Designing a minibinder against a Myxococcota GAF domain

A glutamate stands out at this site, a negative charge on a helix otherwise rich in leucine. It belongs to the target, a GAF domain-containing protein from Myxococcota, and the binder is a 64-residue helical miniprotein. All structures and binding outcomes here come from computation, and none has been measured.

Target sequence: MRAALDGERDAVAIEATLACLLWETLVQTNWCGFYRRVGDRTLAVGPYQGTMGCLRIDFDRGVCGACARTHEVQLVPDVSRFPGHIACDDRTRSELVVPVVVGGELRAVLDLDSPHLAAFDRAEADLLVALVADVFAGATF

Starting binder: QVLSVKELEERNKYRGEYGKEFYEARLELYKEYEAKTKGMSEEEKKELDHEFRRKLIRNIADFL

Predicted starting complex, target first:
Amino acid sequence: MRAALDGERDAVAIEATLACLLWETLVQTNWCGFYRRVGDRTLAVGPYQGTMGCLRIDFDRGVCGACARTHEVQLVPDVSRFPGHIACDDRTRSELVVPVVVGGELRAVLDLDSPHLAAFDRAEADLLVALVADVFAGATF
Amino acid sequence: QVLSVKELEERNKYRGEYGKEFYEARLELYKEYEAKTKGMSEEEKKELDHEFRRKLIRNIADFL
């Protein structure tokens, strides 16, 4: 049996598919999608599920910006305690952001928001990091 | 927070053959979860909810 994304290299197709499956699966989320790097230090909204969010996020701001700067997963159990959090949706209480790094370059971040505190744990984050690394390994941006 | 098996069965009625293995595997995970949590309060379910979400994420990884 072939994996559904086997041989798929288009970043938009991978992003849209993963956002769709994560949204249908992680029902605790109120936003699930990607922010893509545009230019040197700006993220722009990519494929997503949920209500309309921020269109642009500077690398210097928010949980997504921290992920983009560090290339490290950001597991935030309470966004009210995160300095510089951007409230794109006032319902958000916790957030998980996973970097998409290809060829040593940050290309995007996967952003998961939830209205529940500590909606994501470390083991879930680790699984998503591995999944992202796998499905984007051959992707062209 | 999770869907019920009944809700998931309703969602699956309208899916075509694409991704059938994914949706069927997800439904079986939901059935297992409902059986394990029968009669539990929401507080009692907390650890099982995280375990369940990890299984659901692995199901995505297996499909993709």

That glutamate is the target's Glu24, met at the start by the binder's Arg15, Tyr23 and Arg26. The binder's third helix lies across the target's Leu21, Leu22, Leu26, Leu127 and Leu128, with its His50, Arg53 and Arg54 reaching the acidic target pair Asp121 and Glu124. Every change is made in the binder, and each mutant is compared with the parent, the best design up to that point.

What happens on changing leucine 56 to glutamate and alanine 61 to valine? Predicted binding stays about the same, so the parent is kept. Both lie in the third helix. Glu56 rests against the target's Thr25 as leucine did, and Val61 packs against the target's Leu131, which alanine only grazed. Together, a new charge and a little more hydrophobic contact bring no net gain.

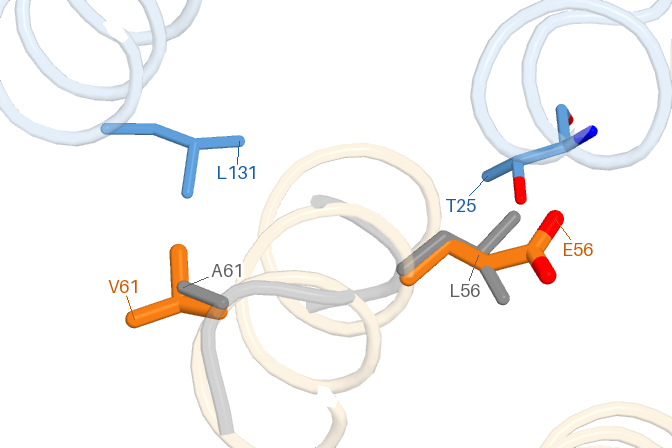
Leucine 56 to glutamate and alanine 61 to valine near the target's Thr25 and Leu131, with old side chains gray, new ones orange and target residues blue. These views use one predicted model apiece and draw its polar contacts as dashes; some don't hold up in repeat predictions, and the text doesn't count them.

How does the binder respond to leucine 3 to tryptophan with glutamate 21 to serine? The modelled interaction is essentially unchanged. Trp3, in the opening loop, leans on the target's Val27 just as leucine did, so the larger ring finds no new partner. Ser21, in the second helix, only brushes the target's Met1. Neither change is kept.

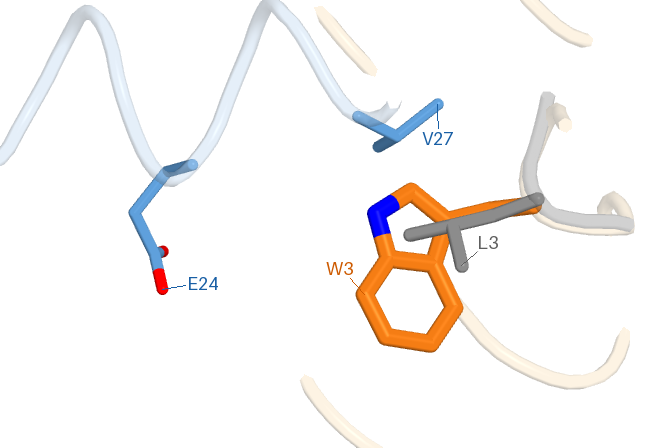
Leucine 3 to tryptophan, with the target's Glu24 and Val27.

What about arginine 15 to glutamine with tyrosine 30 to phenylalanine? This mutant is predicted to bind about as well as the parent, which stays. Loop residue 15 gives up its salt bridge to the target's Glu24, and position 30 loses a faint touch on the target's Thr25. The binder's Tyr23 and Arg26 also let go of Glu24, while hydrogen bonds form to the target's Thr25 and Ala4 backbone. The original bonds to Glu24 appear replaceable.

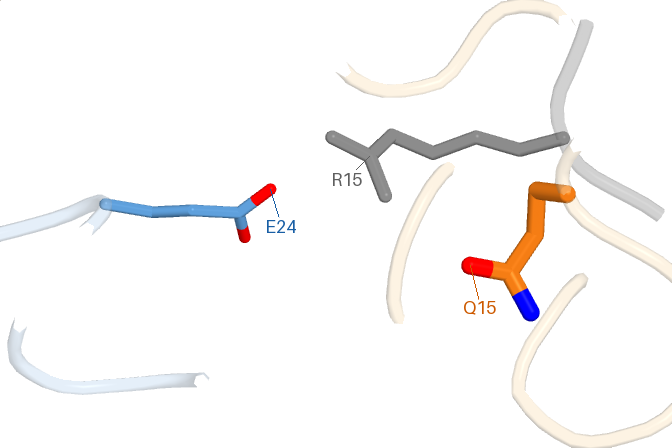
Arginine 15 to glutamine, with the target's Glu24.

Does arginine 26 to phenylalanine with histidine 50 to leucine alter binding? The prediction hardly moves, and the mutant is set aside. Phe26 cannot donate the hydrogen bond that arginine made to the backbone of the target's Glu24, and Leu50 loses histidine's bonds to the target's Asp121 and Glu124. The binder's Arg53 gains a bond to the target's Ala119 backbone, which may partly compensate.

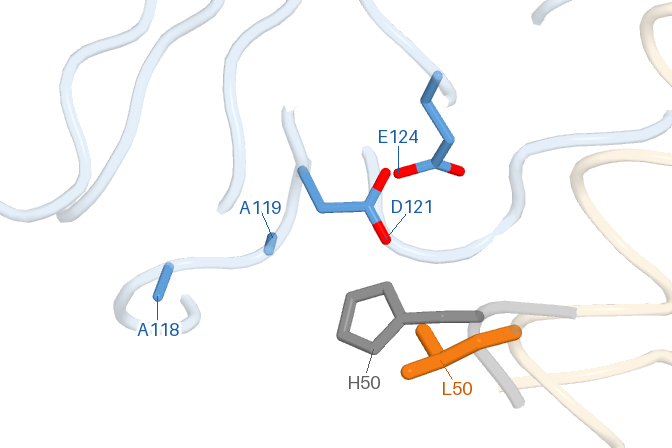
Histidine 50 to leucine, with the target's Ala118, Ala119, Asp121 and Glu124.

What does glutamine 1 to glutamate do? It has no clear effect on predicted binding and is not kept. The binder's first residue skims the target's Val27, Gln28 and His116 as glutamine, and just Val27 and His116 as glutamate. Such a loosely placed end probably gives the new charge little to work with.

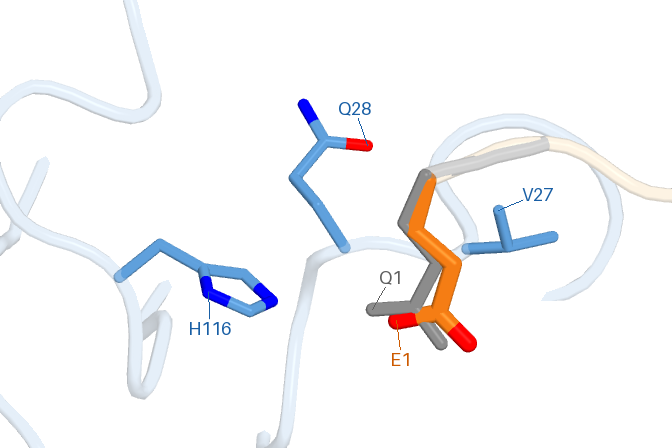
Glutamine 1 to glutamate, with the target's Val27, Gln28 and His116.

And phenylalanine 63 to serine, at the end of the third helix? The modelled interaction is about as strong as before, and the parent stands. The ring's packing against the target's Ala4 and Leu21 disappears, but the backbone hydrogen bond to Ala4 survives, since it needs no particular side chain. The binder's Arg26 also gains a salt bridge to the target's Glu24, as other polar contacts shift.

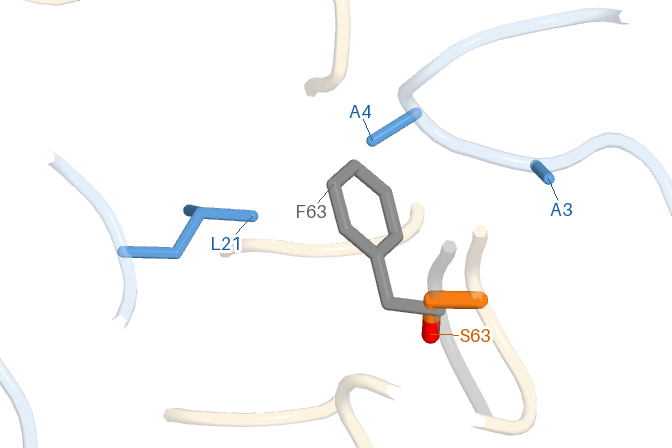
Phenylalanine 63 to serine, with the target's Ala3, Ala4 and Leu21.

What follows from tyrosine 14 to aspartate? The mutant is predicted to bind better and becomes the parent. Neither residue makes steady contact with the target, so the interface does not explain the gain. Aspartate often suits loops and turns, and it may help this binder loop settle, though that is an inference.

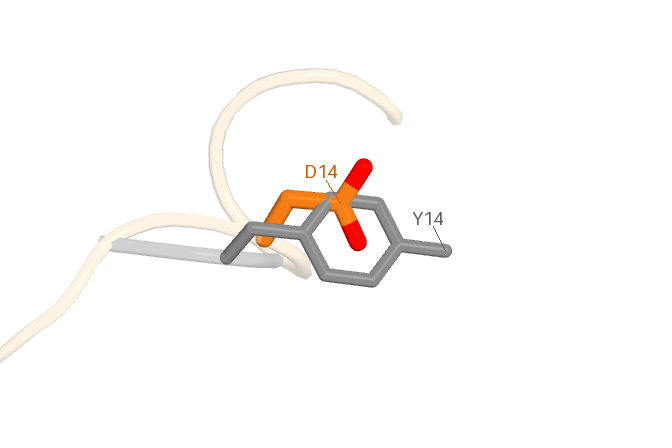
Tyrosine 14 to aspartate, with no target residue close enough to be drawn.

How does arginine 54 to lysine with isoleucine 60 to phenylalanine fare? The pair is predicted to impair binding and is dropped. Lys54 still packs on the target's Ala123 and Leu127 but loses the salt bridge to Asp121. Phe60 keeps the target's Leu21 and Leu22, leaves Thr25, and reaches Leu18 and Leu131. Meanwhile the binder's Leu56, Ile57 and Leu64 lose their respective contacts with the target's Thr25, Leu128 and Val135. The ring may be shifting the helix, though the two changes are not separated.

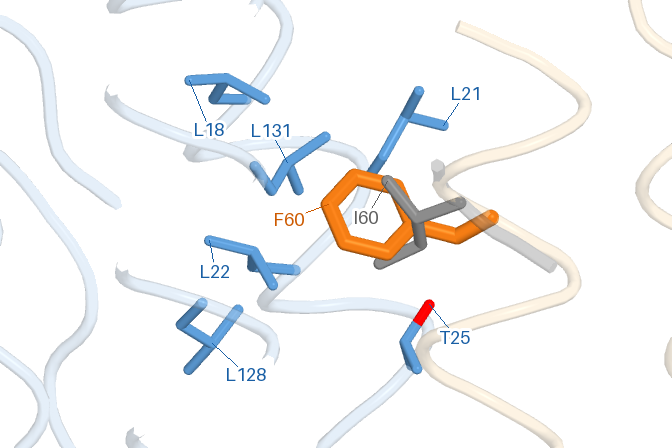
Isoleucine 60 to phenylalanine, with the target's Leu18, Leu21, Leu22, Thr25, Leu128 and Leu131.

Does glutamate 21 to glutamine make a difference? Predicted binding is much the same, and glutamate stays. Neither side chain holds a steady contact with the target, and the charge at this second-helix position seems to matter little.

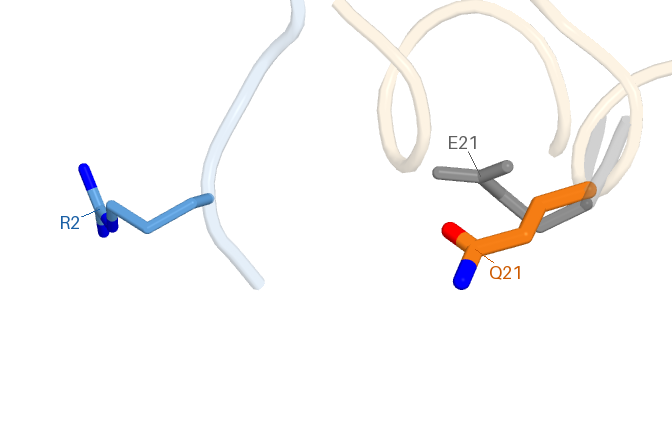
Glutamate 21 to glutamine, with the target's Arg2.

What comes of aspartate 62 to tyrosine? The modelled interaction holds level, so the change is not adopted. Aspartate has no steady partner here, late in the third helix, whereas tyrosine packs on the target's Met1. Chain ends are often mobile, which may be why the added contact is worth so little.

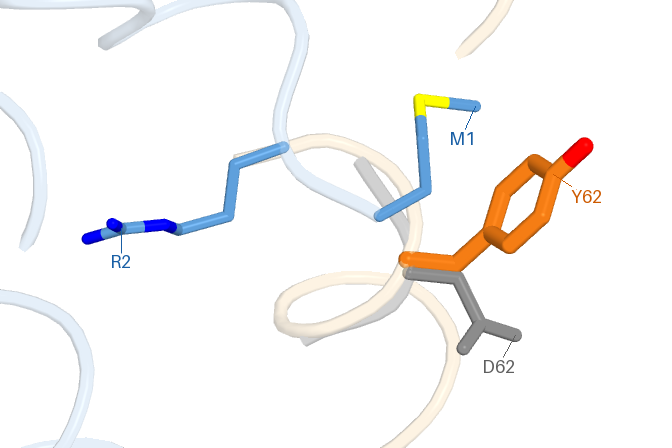
Aspartate 62 to tyrosine, with the target's Met1 and Arg2.

And aspartate 62 to asparagine? This mutant too is predicted to bind much like the parent, which is retained. Asn62 lightly touches the target's Met1 and Arg2, while the binder's Gln1 slips off the target's Gln28 and His116. Position 62 accepts acidic, neutral polar and aromatic side chains alike.

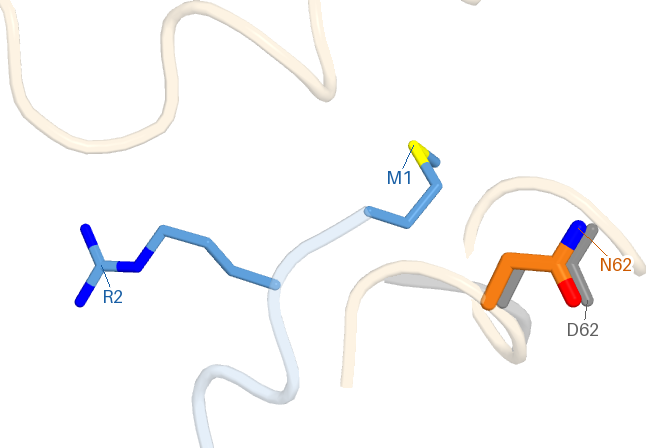
Aspartate 62 to asparagine, with the target's Met1 and Arg2.

What happens with tyrosine 23 to arginine and arginine 26 to glutamate? The modelled interaction gets stronger, and both changes pass into the parent. These second-helix positions each lose a hydrogen bond to the target's Glu24: Arg23 has no steady target contact, and Glu26 only grazes the target's Thr25. The binder's Arg11, from the first helix, now packs on Glu24 and bonds to its backbone. The binder's His50 gains packing on the target's Glu124, while Arg53 loses its salt bridge there. The pair may make room for Arg11, but neither change can be credited alone.

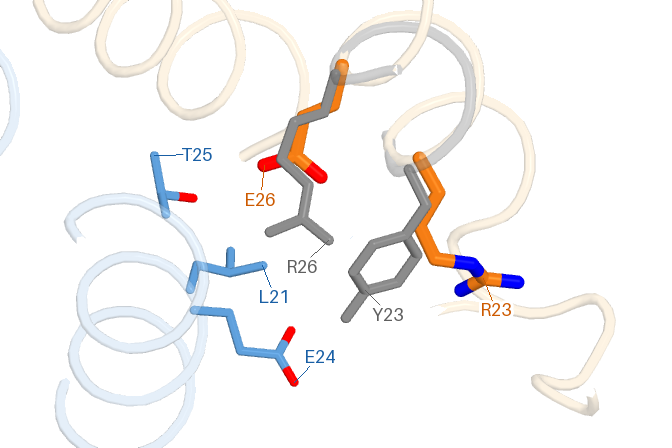
Arginine 26 to glutamate and tyrosine 23 to arginine, with the target's Leu21, Glu24 and Thr25.

What if that position changes again, glutamate 26 to tyrosine? The mutant is predicted to bind worse, so glutamate remains. Tyr26 hydrogen-bonds to the target's Glu24 and packs on both Glu24 and Thr25, far more contact than glutamate makes. However, the binder's Ile60 loses its hold on Thr25, so the new contacts may come at the expense of a better fit. Bulk alone is a doubtful explanation, since phenylalanine was tolerated here in a different background.

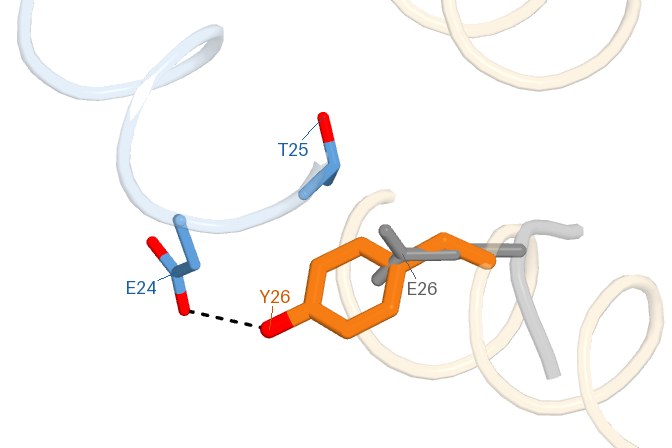
Glutamate 26 to tyrosine, with the target's Glu24 and Thr25.

What does reversing a charge, arginine 54 to glutamate, do? Predicted binding is about unchanged, and arginine is kept. The salt bridge to the target's Asp121 gives way to like charges close together, yet Glu54 still packs on the target's Ala123 and Leu127. The bridge appears dispensable, which suggests that Phe60 was the likelier problem in the earlier mutant carrying Lys54.

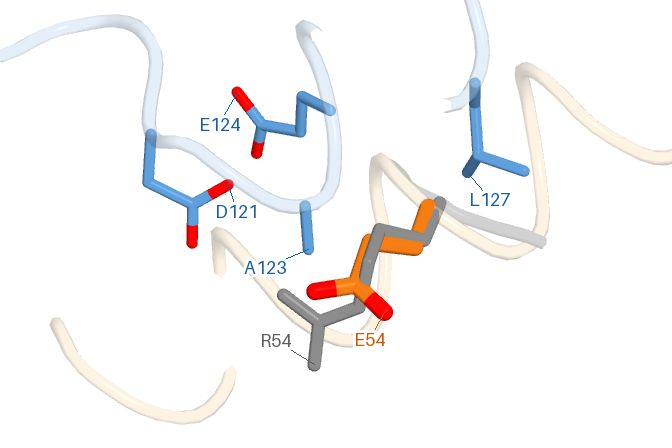
Arginine 54 to glutamate, with the target's Asp121, Ala123, Glu124 and Leu127.

How about leucine 56 to lysine with isoleucine 57 to valine? This mutant is predicted to bind far worse and is discarded. Lys56 keeps its packing on the target's Thr25 and adds a hydrogen bond to that backbone. The shorter Val57 still meets the target's Leu127 and Leu128 but no longer reaches Leu26 or Glu124, and the binder's His50 pulls away from the target's Phe120 and Glu124. Since position 56 tolerated glutamate, lost packing at 57 is the likelier cause, although lysine may contribute.

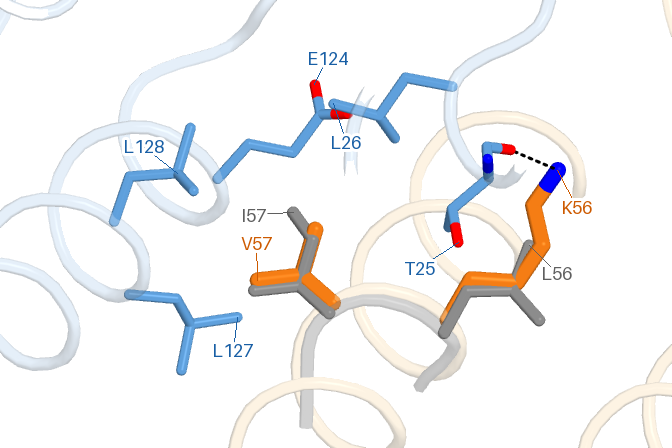
Isoleucine 57 to valine and leucine 56 to lysine, with the target's Thr25, Leu26, Glu124, Leu127 and Leu128.

What is the effect of glutamate 21 to phenylalanine with tyrosine 30 to glutamate? The modelled interaction gets much weaker, and the parent is kept. Only faint touches on the target's Met1 and Thr25 are lost, too little to explain the drop. Earlier mutants tolerated polar residues at 21 and phenylalanine at 30. Exposing a greasy ring at one position while replacing a ring with a charge at the other might disturb the binder's own fold.

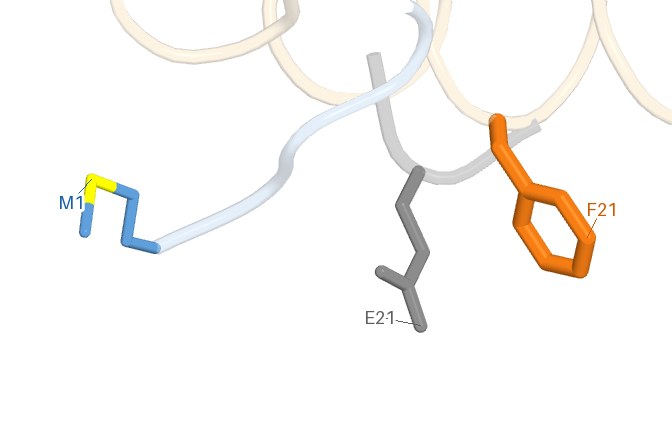
Glutamate 21 to phenylalanine, with the target's Met1.

What results from tyrosine 18 to phenylalanine with phenylalanine 52 to leucine? The pair is predicted to improve binding and is carried forward. Loop residue 18, now without its hydroxyl, packs on the target's Ala4, which it previously just brushed; a nonpolar ring suits that methyl group. Position 52 has no steady target contact either way, but its neighbor Arg53 gains packing on the target's Glu124 and a bond to the Ala119 backbone. Either change could be responsible.

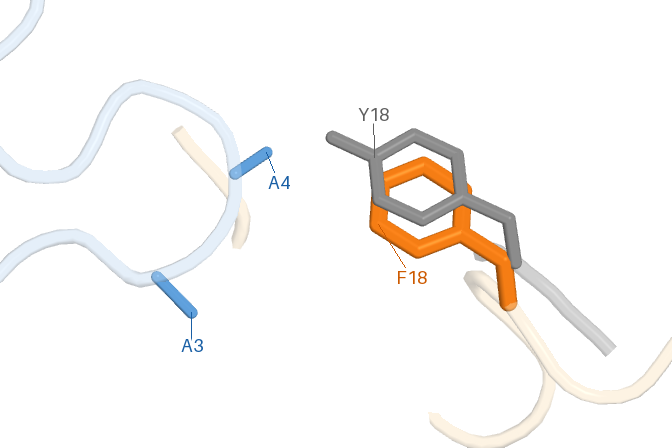
Tyrosine 18 to phenylalanine, with the target's Ala3 and Ala4.

And arginine 53 to tryptophan with alanine 61 to tyrosine? Predicted binding gets worse, so neither is adopted. Trp53 keeps arginine's packing on the target's Leu26, Gln28 and Glu124, but trades the bond to the Ala119 backbone for one to Gln28. Tyr61 spreads over the target's Arg2, Ala130, Leu131 and Asp134, hydrogen-bonding to Asp134. Two large rings may crowd the helix, or arginine's charge may be missed near the acidic patch.

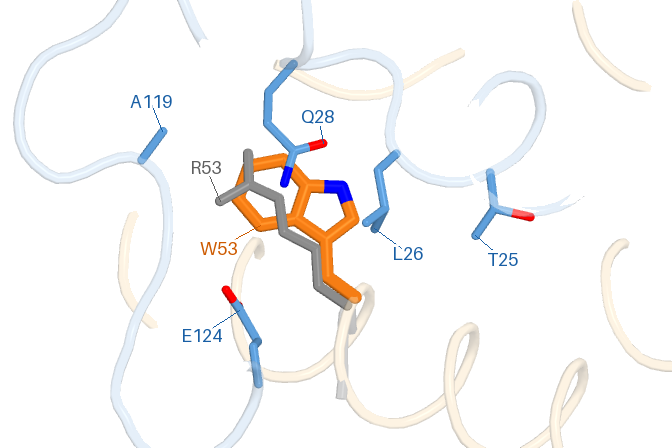
Arginine 53 to tryptophan, with the target's Thr25, Leu26, Gln28, Ala119 and Glu124.

The best design overall carries tyrosine 14 to aspartate, tyrosine 18 to phenylalanine, tyrosine 23 to arginine, arginine 26 to glutamate and phenylalanine 52 to leucine. It is predicted to bind far better than the starting binder, with a confidently modelled interface.

Final binder: QVLSVKELEERNKDRGEFGKEFREAELELYKEYEAKTKGMSEEEKKELDHELRRKLIRNIADFL

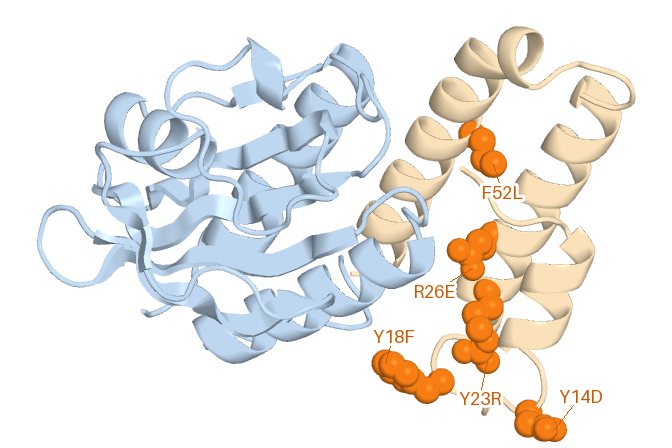
The whole final complex, with the target pale blue, the binder pale orange and side chains that differ from the start as orange spheres.

For this target, the predictions favor a helix with medium-sized aliphatic side chains over the leucine patch: binder Ile57 on the target's Leu127 and Leu128, Ile60 on Leu21, Leu22 and Thr25, and Leu64 on Leu5, Leu21 and Val135. Backbone hydrogen bonds fasten the binder's tail to the target's first residues. At the edges, the favored design places Phe18 on the target's Ala4, Arg11 at its Glu24, and His50 and Arg53 beside its Glu124. Individual salt bridges appear negotiable, and binder positions 1, 3, 54, 62 and 63 tolerate the alternatives tried, apart from lysine 54 when paired with Phe60.

The predictions disfavor mutants that shrink 57 or put large rings at 60 or at 53 and 61, though each of these involves paired changes. They also disfavor tyrosine in place of Glu26, and Phe21 together with Glu30. Extra contacts alone are a poor guide: every predicted gain leaves the binder's central aliphatic residues in place and changes positions around or away from them.